# Mutating a nanobody against human NLRP10

The target was human NLRP10 (NACHT, LRR and PYD domains-containing protein 10), and the binder was a 121-residue nanobody. All structures and binding outcomes were computed, and none was tested experimentally.

Target sequence: SLVVLQGSAGTGKTTLARKMVLDWATGTLYPGRFDYVFYVSCKEVVLLLESKLEQLLFWCCGDNQAPVTEILRQPERLLFILDGFDELQRPFEEKLKKRGLSPKESLLHLLIRRHTLPTCSLLITTRPLALRNLEPLLKQARHVHILGFSEEERARYFSSYFTDEKQADRAFDIVQKNDILYKACQVPGICWVVCSWLQGQMERGKVVLETPRNSTDIFMAYVSTFLPPDDDGGCSELSRHRVLRSLCSLAAEGIQHQRFLFEEAELRKHNLDGPRLAAFLSSNDYQLGLAIKKFYSFRHISFQDFFHAMSYLVKEDQ

Starting design: EVQLVESGGGLVQPGGSLRLSCAASGFTFSHYAMAWYRQAPGKGRELVAGITSEGYTSYADSVKGRFTISRDNAKNTLYLQMNSLRPEDTAVYYCAAQRSGFYTWGTPDYWGQGTLVTVSS

This is the structural model for those sequences.
Amino acid sequence: SLVVLQGSAGTGKTTLARKMVLDWATGTLYPGRFDYVFYVSCKEVVLLLESKLEQLLFWCCGDNQAPVTEILRQPERLLFILDGFDELQRPFEEKLKKRGLSPKESLLHLLIRRHTLPTCSLLITTRPLALRNLEPLLKQARHVHILGFSEEERARYFSSYFTDEKQADRAFDIVQKNDILYKACQVPGICWVVCSWLQGQMERGKVVLETPRNSTDIFMAYVSTFLPPDDDGGCSELSRHRVLRSLCSLAAEGIQHQRFLFEEAELRKHNLDGPRLAAFLSSNDYQLGLAIKKFYSFRHISFQDFFHAMSYLVKEDQ
Amino acid sequence: EVQLVESGGGLVQPGGSLRLSCAASGFTFSHYAMAWYRQAPGKGRELVAGITSEGYTSYADSVKGRFTISRDNAKNTLYLQMNSLRPEDTAVYYCAAQRSGFYTWGTPDYWGQGTLVTVSS
């Protein structure tokens, strides 16, 4: 069967996909249904050295001794989770062209079109904007929408985020009084941003008189929390402004080239110190044959979109 | 039948070093991804470092540059070299084994009993 799981950025598609793999591995999800579950990050597929099915299996297993013949004996007992179809990168298509292959001949497209392993189960996660590129590849698919945290889940999140029950109650009360903010908190990533901002305000002894009124204000609260000035009149503000411009520049270049993974050299080109910017950039080590290489991405695709949009407001502020 | 036995823990001064070992038996060591977890008093277990069957490594941000995970498949042994130790590294360290691929660290199939590391002056 084929399921397309769609939802706006930050609604928990990747978290659900990763949790499904863990729950399957522990025997609590689909017991006895699948012999193997493979998680494939679409933004990382460009890192594959070859586009063969065996190489994908080795990549997913992290083991060149994976029993490929045994795995492929019963394809109906396989589940592939293709996470983030909307994050498939343009350099991957260019790599295919150099080998004389069209995008239609890529392993992922052959899987989705049911040309390779036609009896296997597929779960594809994506933002709705990418459906125009995905739907022509689909034969028969069930579509599922993720809405994010329920009201009960939001309350539980606030209770777990704050170690002090009184702080949690105050923070949640503030959020509940602003319908726009409360609704935005159904997105787990945004909920985290809001909690982090409120915790910072409470630790400073400040009374929250103004709450964010739109998604831009919420992201700006995040920026203010994690890129604060050290000294209002000192070099920290100049350094903060320079870092902000650099993040915007990286995001804009990435969007222009449809690129979501960045090498350390690219960060240096933009004068960014990846380890110091963990609140905005995630780093991961990836197995590329015998080598391990470090790549960075924005913590969430919505941050890349946000910094790209912000670049039009910041670059001429000198 | 499956055993993971940690050793090498102890009391050490801040800035010091320790080397943890984990002797494995009862399964085909070379087919498993291996990891070190730690649990500080009053906290949950956290993944510290992992290593695939092929030798590729991954580290938590809190230990990058200070800790080195390694494995010797001929001796069925996993190692953790811990340098520049800090008081916040104080925890019980657990060896863990997992058959699944290295992109998802699910619930390990096997756990050791743990070895205590205390960093204090």

Numbering runs sequentially along each chain and follows no antibody scheme. The starting design, which served as the initial lead, did not sit in any well-defined position on the target.

## 1. A33W

Predicted affinity after A33W stood level with that of the current lead, and just as poor. Replacing a methyl group in CDR1 with a bulky indole left the binder without a reliable placement, so the starting design was retained.

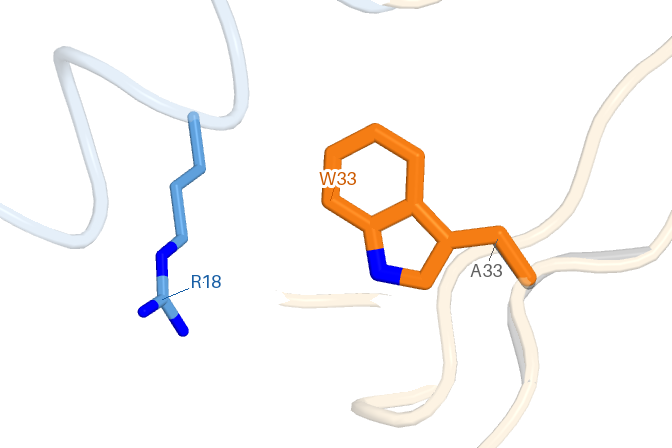
A33W near target R18, with the old binder overlaid on the new pose, the old side chain gray, the new one orange and target residues blue. Throughout, dashed lines are the polar contacts of just the one model drawn; the text counts only contacts that most of the models share.

## 2. S100D/T107Y

Assessed S100D/T107Y; the binder was predicted to perform as poorly as the current lead. Adding a carboxylate and an aromatic ring to CDR3 produced no dependable interface, and the pair was set aside.

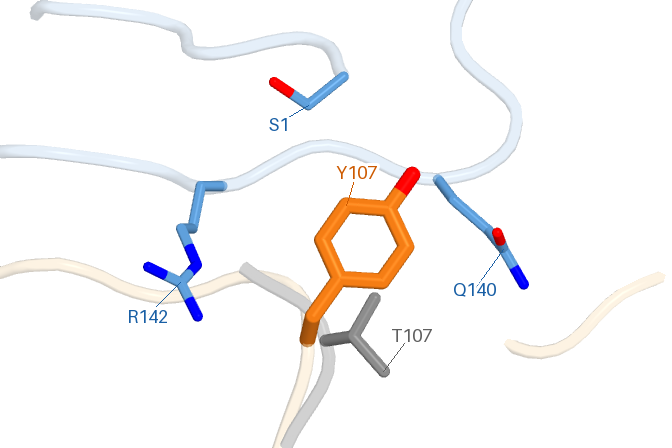
T107Y with target S1, Q140 and R142, the old binder overlaid on the new pose.

## 3. T107Y

As for T107Y alone, the binder ended up with far better predicted binding and became the current lead. It now took a defined position, with Y107 in CDR3 resting against target C61 and P67. The broad ring probably covered these nonpolar residues in a way that a short threonine could not.

Candidate 2 differed only by S100D, so aspartate at that position had evidently cancelled the benefit.

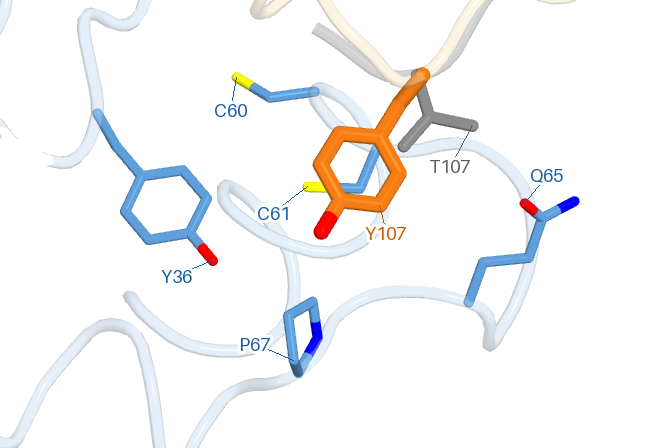
T107Y with target Y36, C60, C61, Q65 and P67, the old binder overlaid on the new pose.

## 4. S100E/T104N/D109R

In terms of predicted binding, S100E/T104N/D109R was neither a gain nor a loss, and the lead stayed. In CDR3, S100 had hydrogen-bonded to target R18 through its backbone. E100 formed a salt bridge with R18 and a hydrogen bond to target N284, but lay near the like-charged target E44. N104 preserved threonine's contacts with target V37, F38 and C60, while R109 reached target Q287, where D109 had lacked a steady partner.

Elsewhere, binder R99 gained a salt bridge to target E44, but binder T52 and E54 lost packing against target L22 and T15. Gains and losses may have balanced.

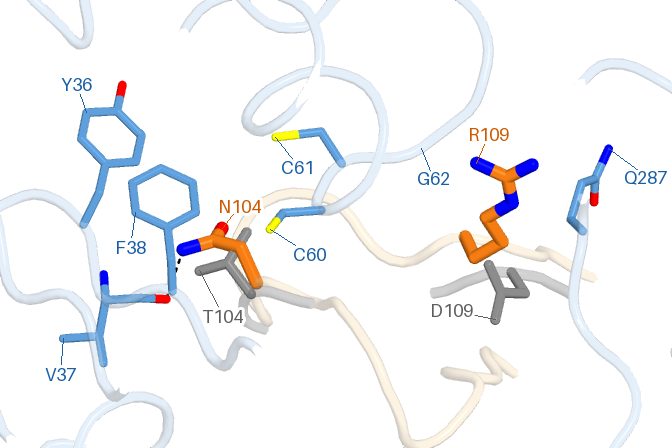
T104N and D109R with target Y36, V37, F38, C60, C61, G62 and Q287.

## 5. Q98L/Y107T

Incorporating Q98L/Y107T was predicted to reduce affinity sharply, and the candidate was dropped. Q98 in CDR3 had made no lasting contact, whereas Y107 had covered target C61 and P67. The binder lost its defined placement. Removal of the ring was the likely cause, although the leucine's effect was not isolated.

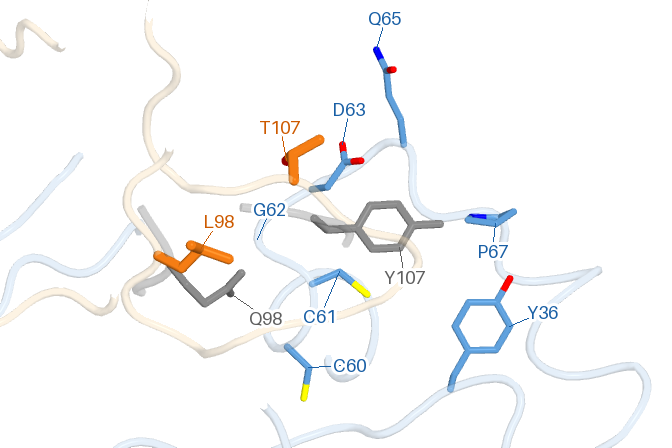
Y107T and Q98L with target Y36, C60, C61, G62, D63, Q65 and P67.

## 6. H31S/S58Y/T104S

Introducing H31S/S58Y/T104S greatly decreased predicted affinity, so the lead was unchanged. H31 in CDR1 had hydrogen-bonded to the backbone of target S283, and S58 in CDR2 to target D23 and T26. T104 had bonded to the target backbone at V37 and C60 while leaning on F38.

No reliable complex remained. Tyrosine may have crowded the site of S58, or the smaller serines may have given up useful contacts, but these effects could not be separated.

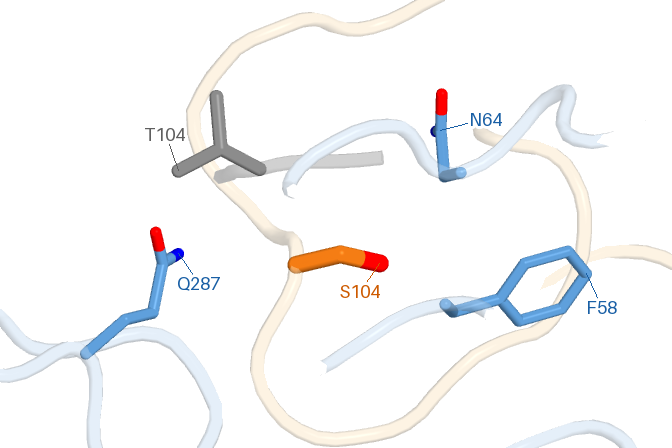
T104S with target F58, N64 and Q287, the old binder overlaid on the new pose.

## 7. A33V/Y107T

Computed affinity after A33V/Y107T stood far below that of the current lead, and neither mutation was kept. Binder A33 had no steady target partner to lose. As in candidate 5, the placement became uncertain once the ring against target C61 and P67 was gone, again pointing to Y107T.

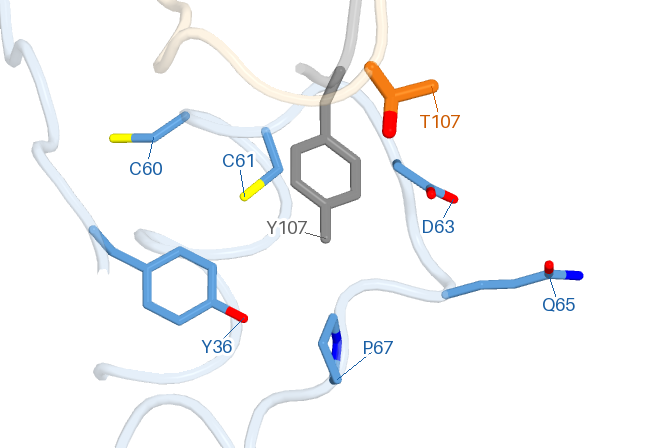
Y107T with target Y36, C60, C61, D63, Q65 and P67.

## 8. G101A/Y107T

Assessed G101A/Y107T; the binder was predicted to underperform the current lead by a wide margin and was discarded. G101 in CDR3 had shared a backbone hydrogen bond with target S41, and the mutant had no trustworthy placement. An added methyl group might disturb such close backbone pairing, but losing Y107 could have explained the result by itself.

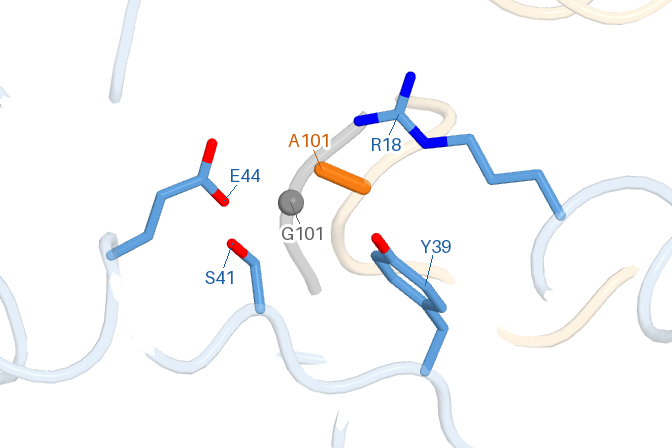
G101A with target R18, Y39, S41 and E44.

## 9. S53D/D109R/Y110S

As for S53D/D109R/Y110S, the modeled binder ended up binding slightly better and became the current lead. S53 in CDR2 had only grazed target R18, whereas D53 formed a salt bridge with it. Neighboring binder E54 gave up its own bridge to R18 and hydrogen-bonded to target T15.

Binder positions 109 and 110 had no steady contact before or after. The rearranged CDR2 contacts were therefore a plausible, though unproven, source of the gain.

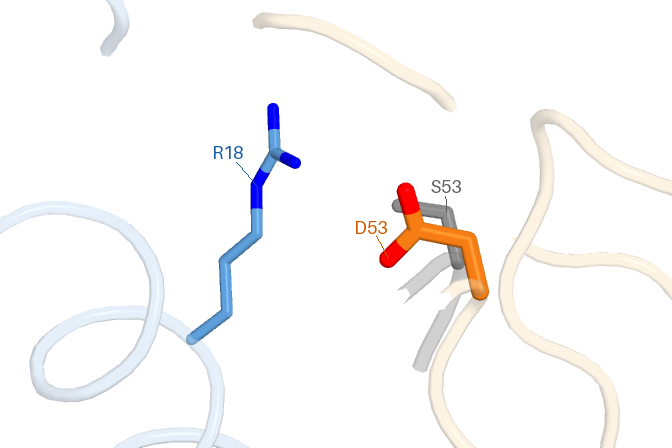
S53D with target R18.

## 10. S58Y/Y103F/P108L

In terms of predicted binding, S58Y/Y103F/P108L was a large step backward and was not pursued. The binder no longer held a clear position. Y103 in CDR3 had lain against target V21 and Y39 and paired with the Y39 backbone, roles that phenylalanine could in principle fill. Binder P108 had no steady contact but may have shaped the loop.

S58Y, shared with candidate 6, again put bulk where serine had bonded to target D23 and T26. That made it a suspect, although it was not tested alone.

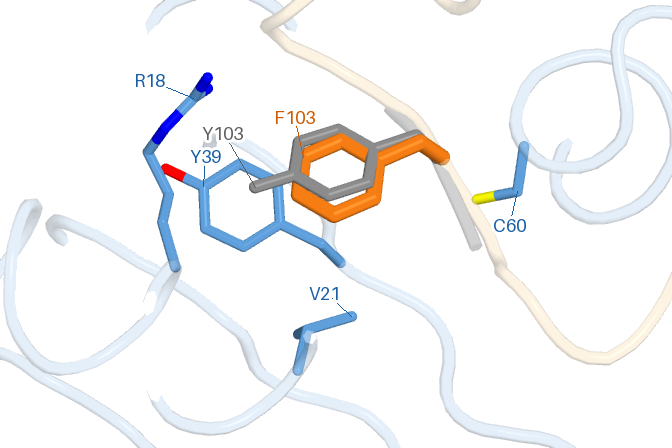
Y103F with target R18, V21, Y39 and C60.

## 11. H31N/Y107F

Incorporating H31N/Y107F was not expected to alter affinity appreciably, and the lead remained. F107 covered target C61 and P67 as tyrosine had, suggesting that the ring mattered more than its hydroxyl. Binder H31 had rested on target S282, while N31 only brushed S282, S283 and R299. Binder Y56 also shifted from target K19 and D23 to T15, F149 and Y157.

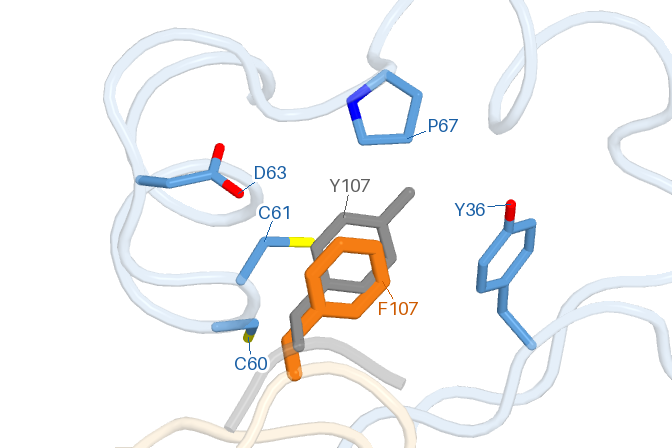
Y107F with target Y36, C60, C61, D63 and P67.

## 12. S100Q

Introducing S100Q left predicted affinity essentially unchanged, and the candidate was not adopted. In the current lead, S100 only skimmed target E44 and N284. Q100 hydrogen-bonded to N284 through its backbone, an interaction that does not require glutamine. Binder H31 gained contacts with target A278 and R299, perhaps offset by packing lost at binder E54 and R99.

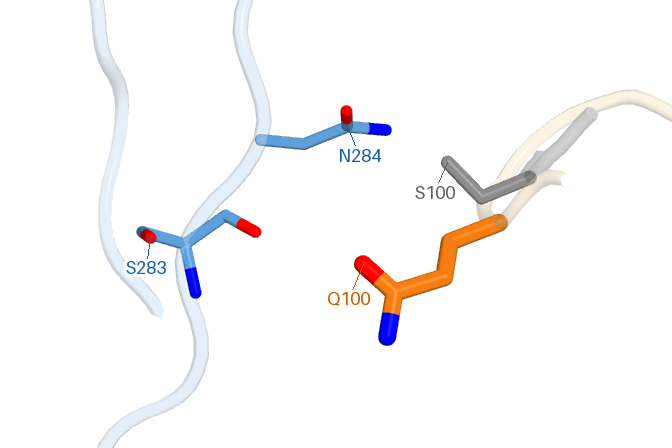
S100Q with target S283 and N284.

## 13. D53S/Q98E/S110Y

Predicted affinity after D53S/Q98E/S110Y probably stood below that of the current lead, which was retained. Restoring S53 reduced the salt bridge with target R18 to a glancing contact, and binder E54 returned from target T15 to R18. E98 found no steady partner, and Y110 scarcely reached target D285. Binder Y107 also lost contact with target P67, so the apparent decline could not be assigned to D53S alone.

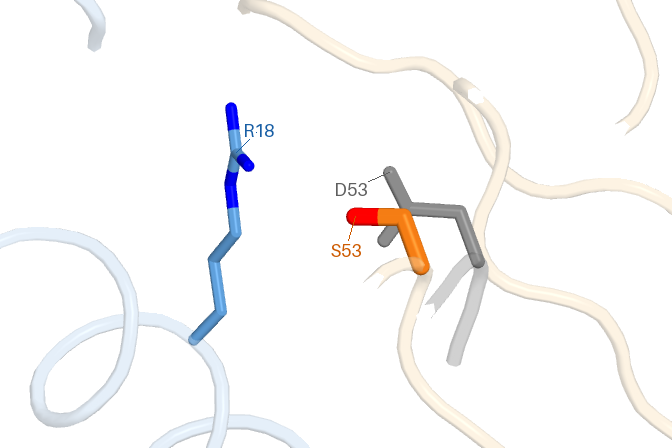
D53S with target R18.

## 14. S100Q/G106N

Assessed S100Q/G106N; the binder was predicted to slightly outperform the current lead and replaced it. Where S100 had made only marginal contacts, Q100 hydrogen-bonded to target R18 through both backbone and side chain. G106 in CDR3 had lacked a steady partner, but N106 settled against target W24 and Y36 and hydrogen-bonded to the backbone of target D35.

Because S100Q alone had been neutral, the gain likely came from the added amide of N106, by itself or in concert with Q100.

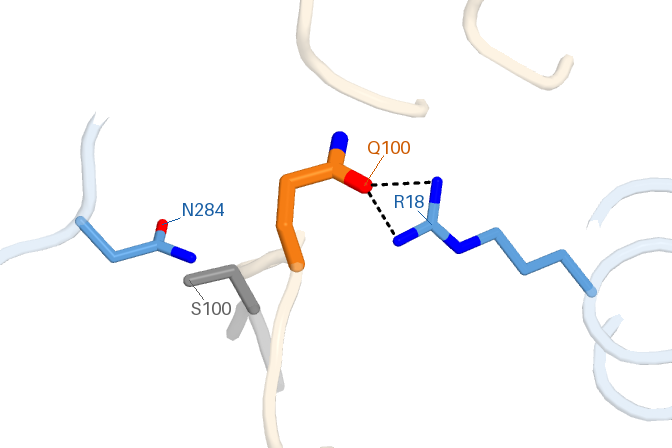
S100Q with target R18 and N284.

## Final design and the target's preferences

Candidate 14 was the best overall, with predicted binding far better than the start. It carried S53D/S100Q/G106N/T107Y/D109R/Y110S.

Final design: EVQLVESGGGLVQPGGSLRLSCAASGFTFSHYAMAWYRQAPGKGRELVAGITDEGYTSYADSVKGRFTISRDNAKNTLYLQMNSLRPEDTAVYYCAAQRQGFYTWNYPRSWGQGTLVTVSS

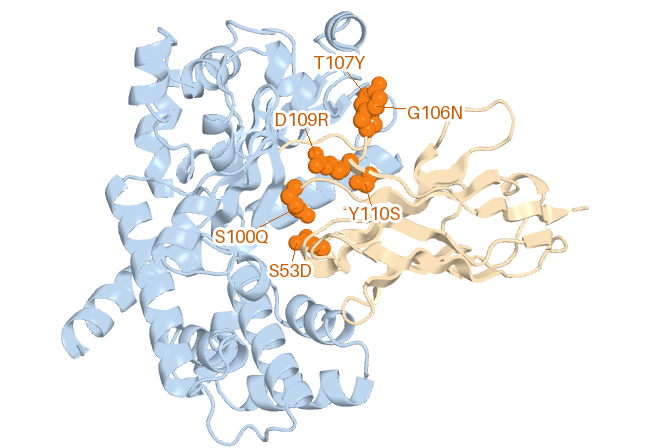
The whole final complex, with the target pale blue, the binder pale orange and side chains that differ from the start as orange spheres.

Above all, the predictions favored an aromatic ring at binder position 107, against target C61 and P67. The preceding stretch of CDR3 carried much of the interface. Binder G101, Y103 and T104 bonded to the target backbone, F102 lay in a largely hydrophobic patch including target V40, L48 and W59, and W105 covered target V21, L22 and A25. Neither F102 nor W105 was varied.

Around this core, the models favored polar side chains: amides at binder positions 100 and 106, and a small hydrogen-bonding serine at 58. Aspartate at 53 accompanied a slight gain, although its salt bridge was not among the final contacts.

The predictions argued against threonine at binder position 107, aspartate at 100 and, less certainly, tyrosine at 58. Glutamate at 100 was tolerated alongside other mutations, so negative charge alone did not explain the aspartate result.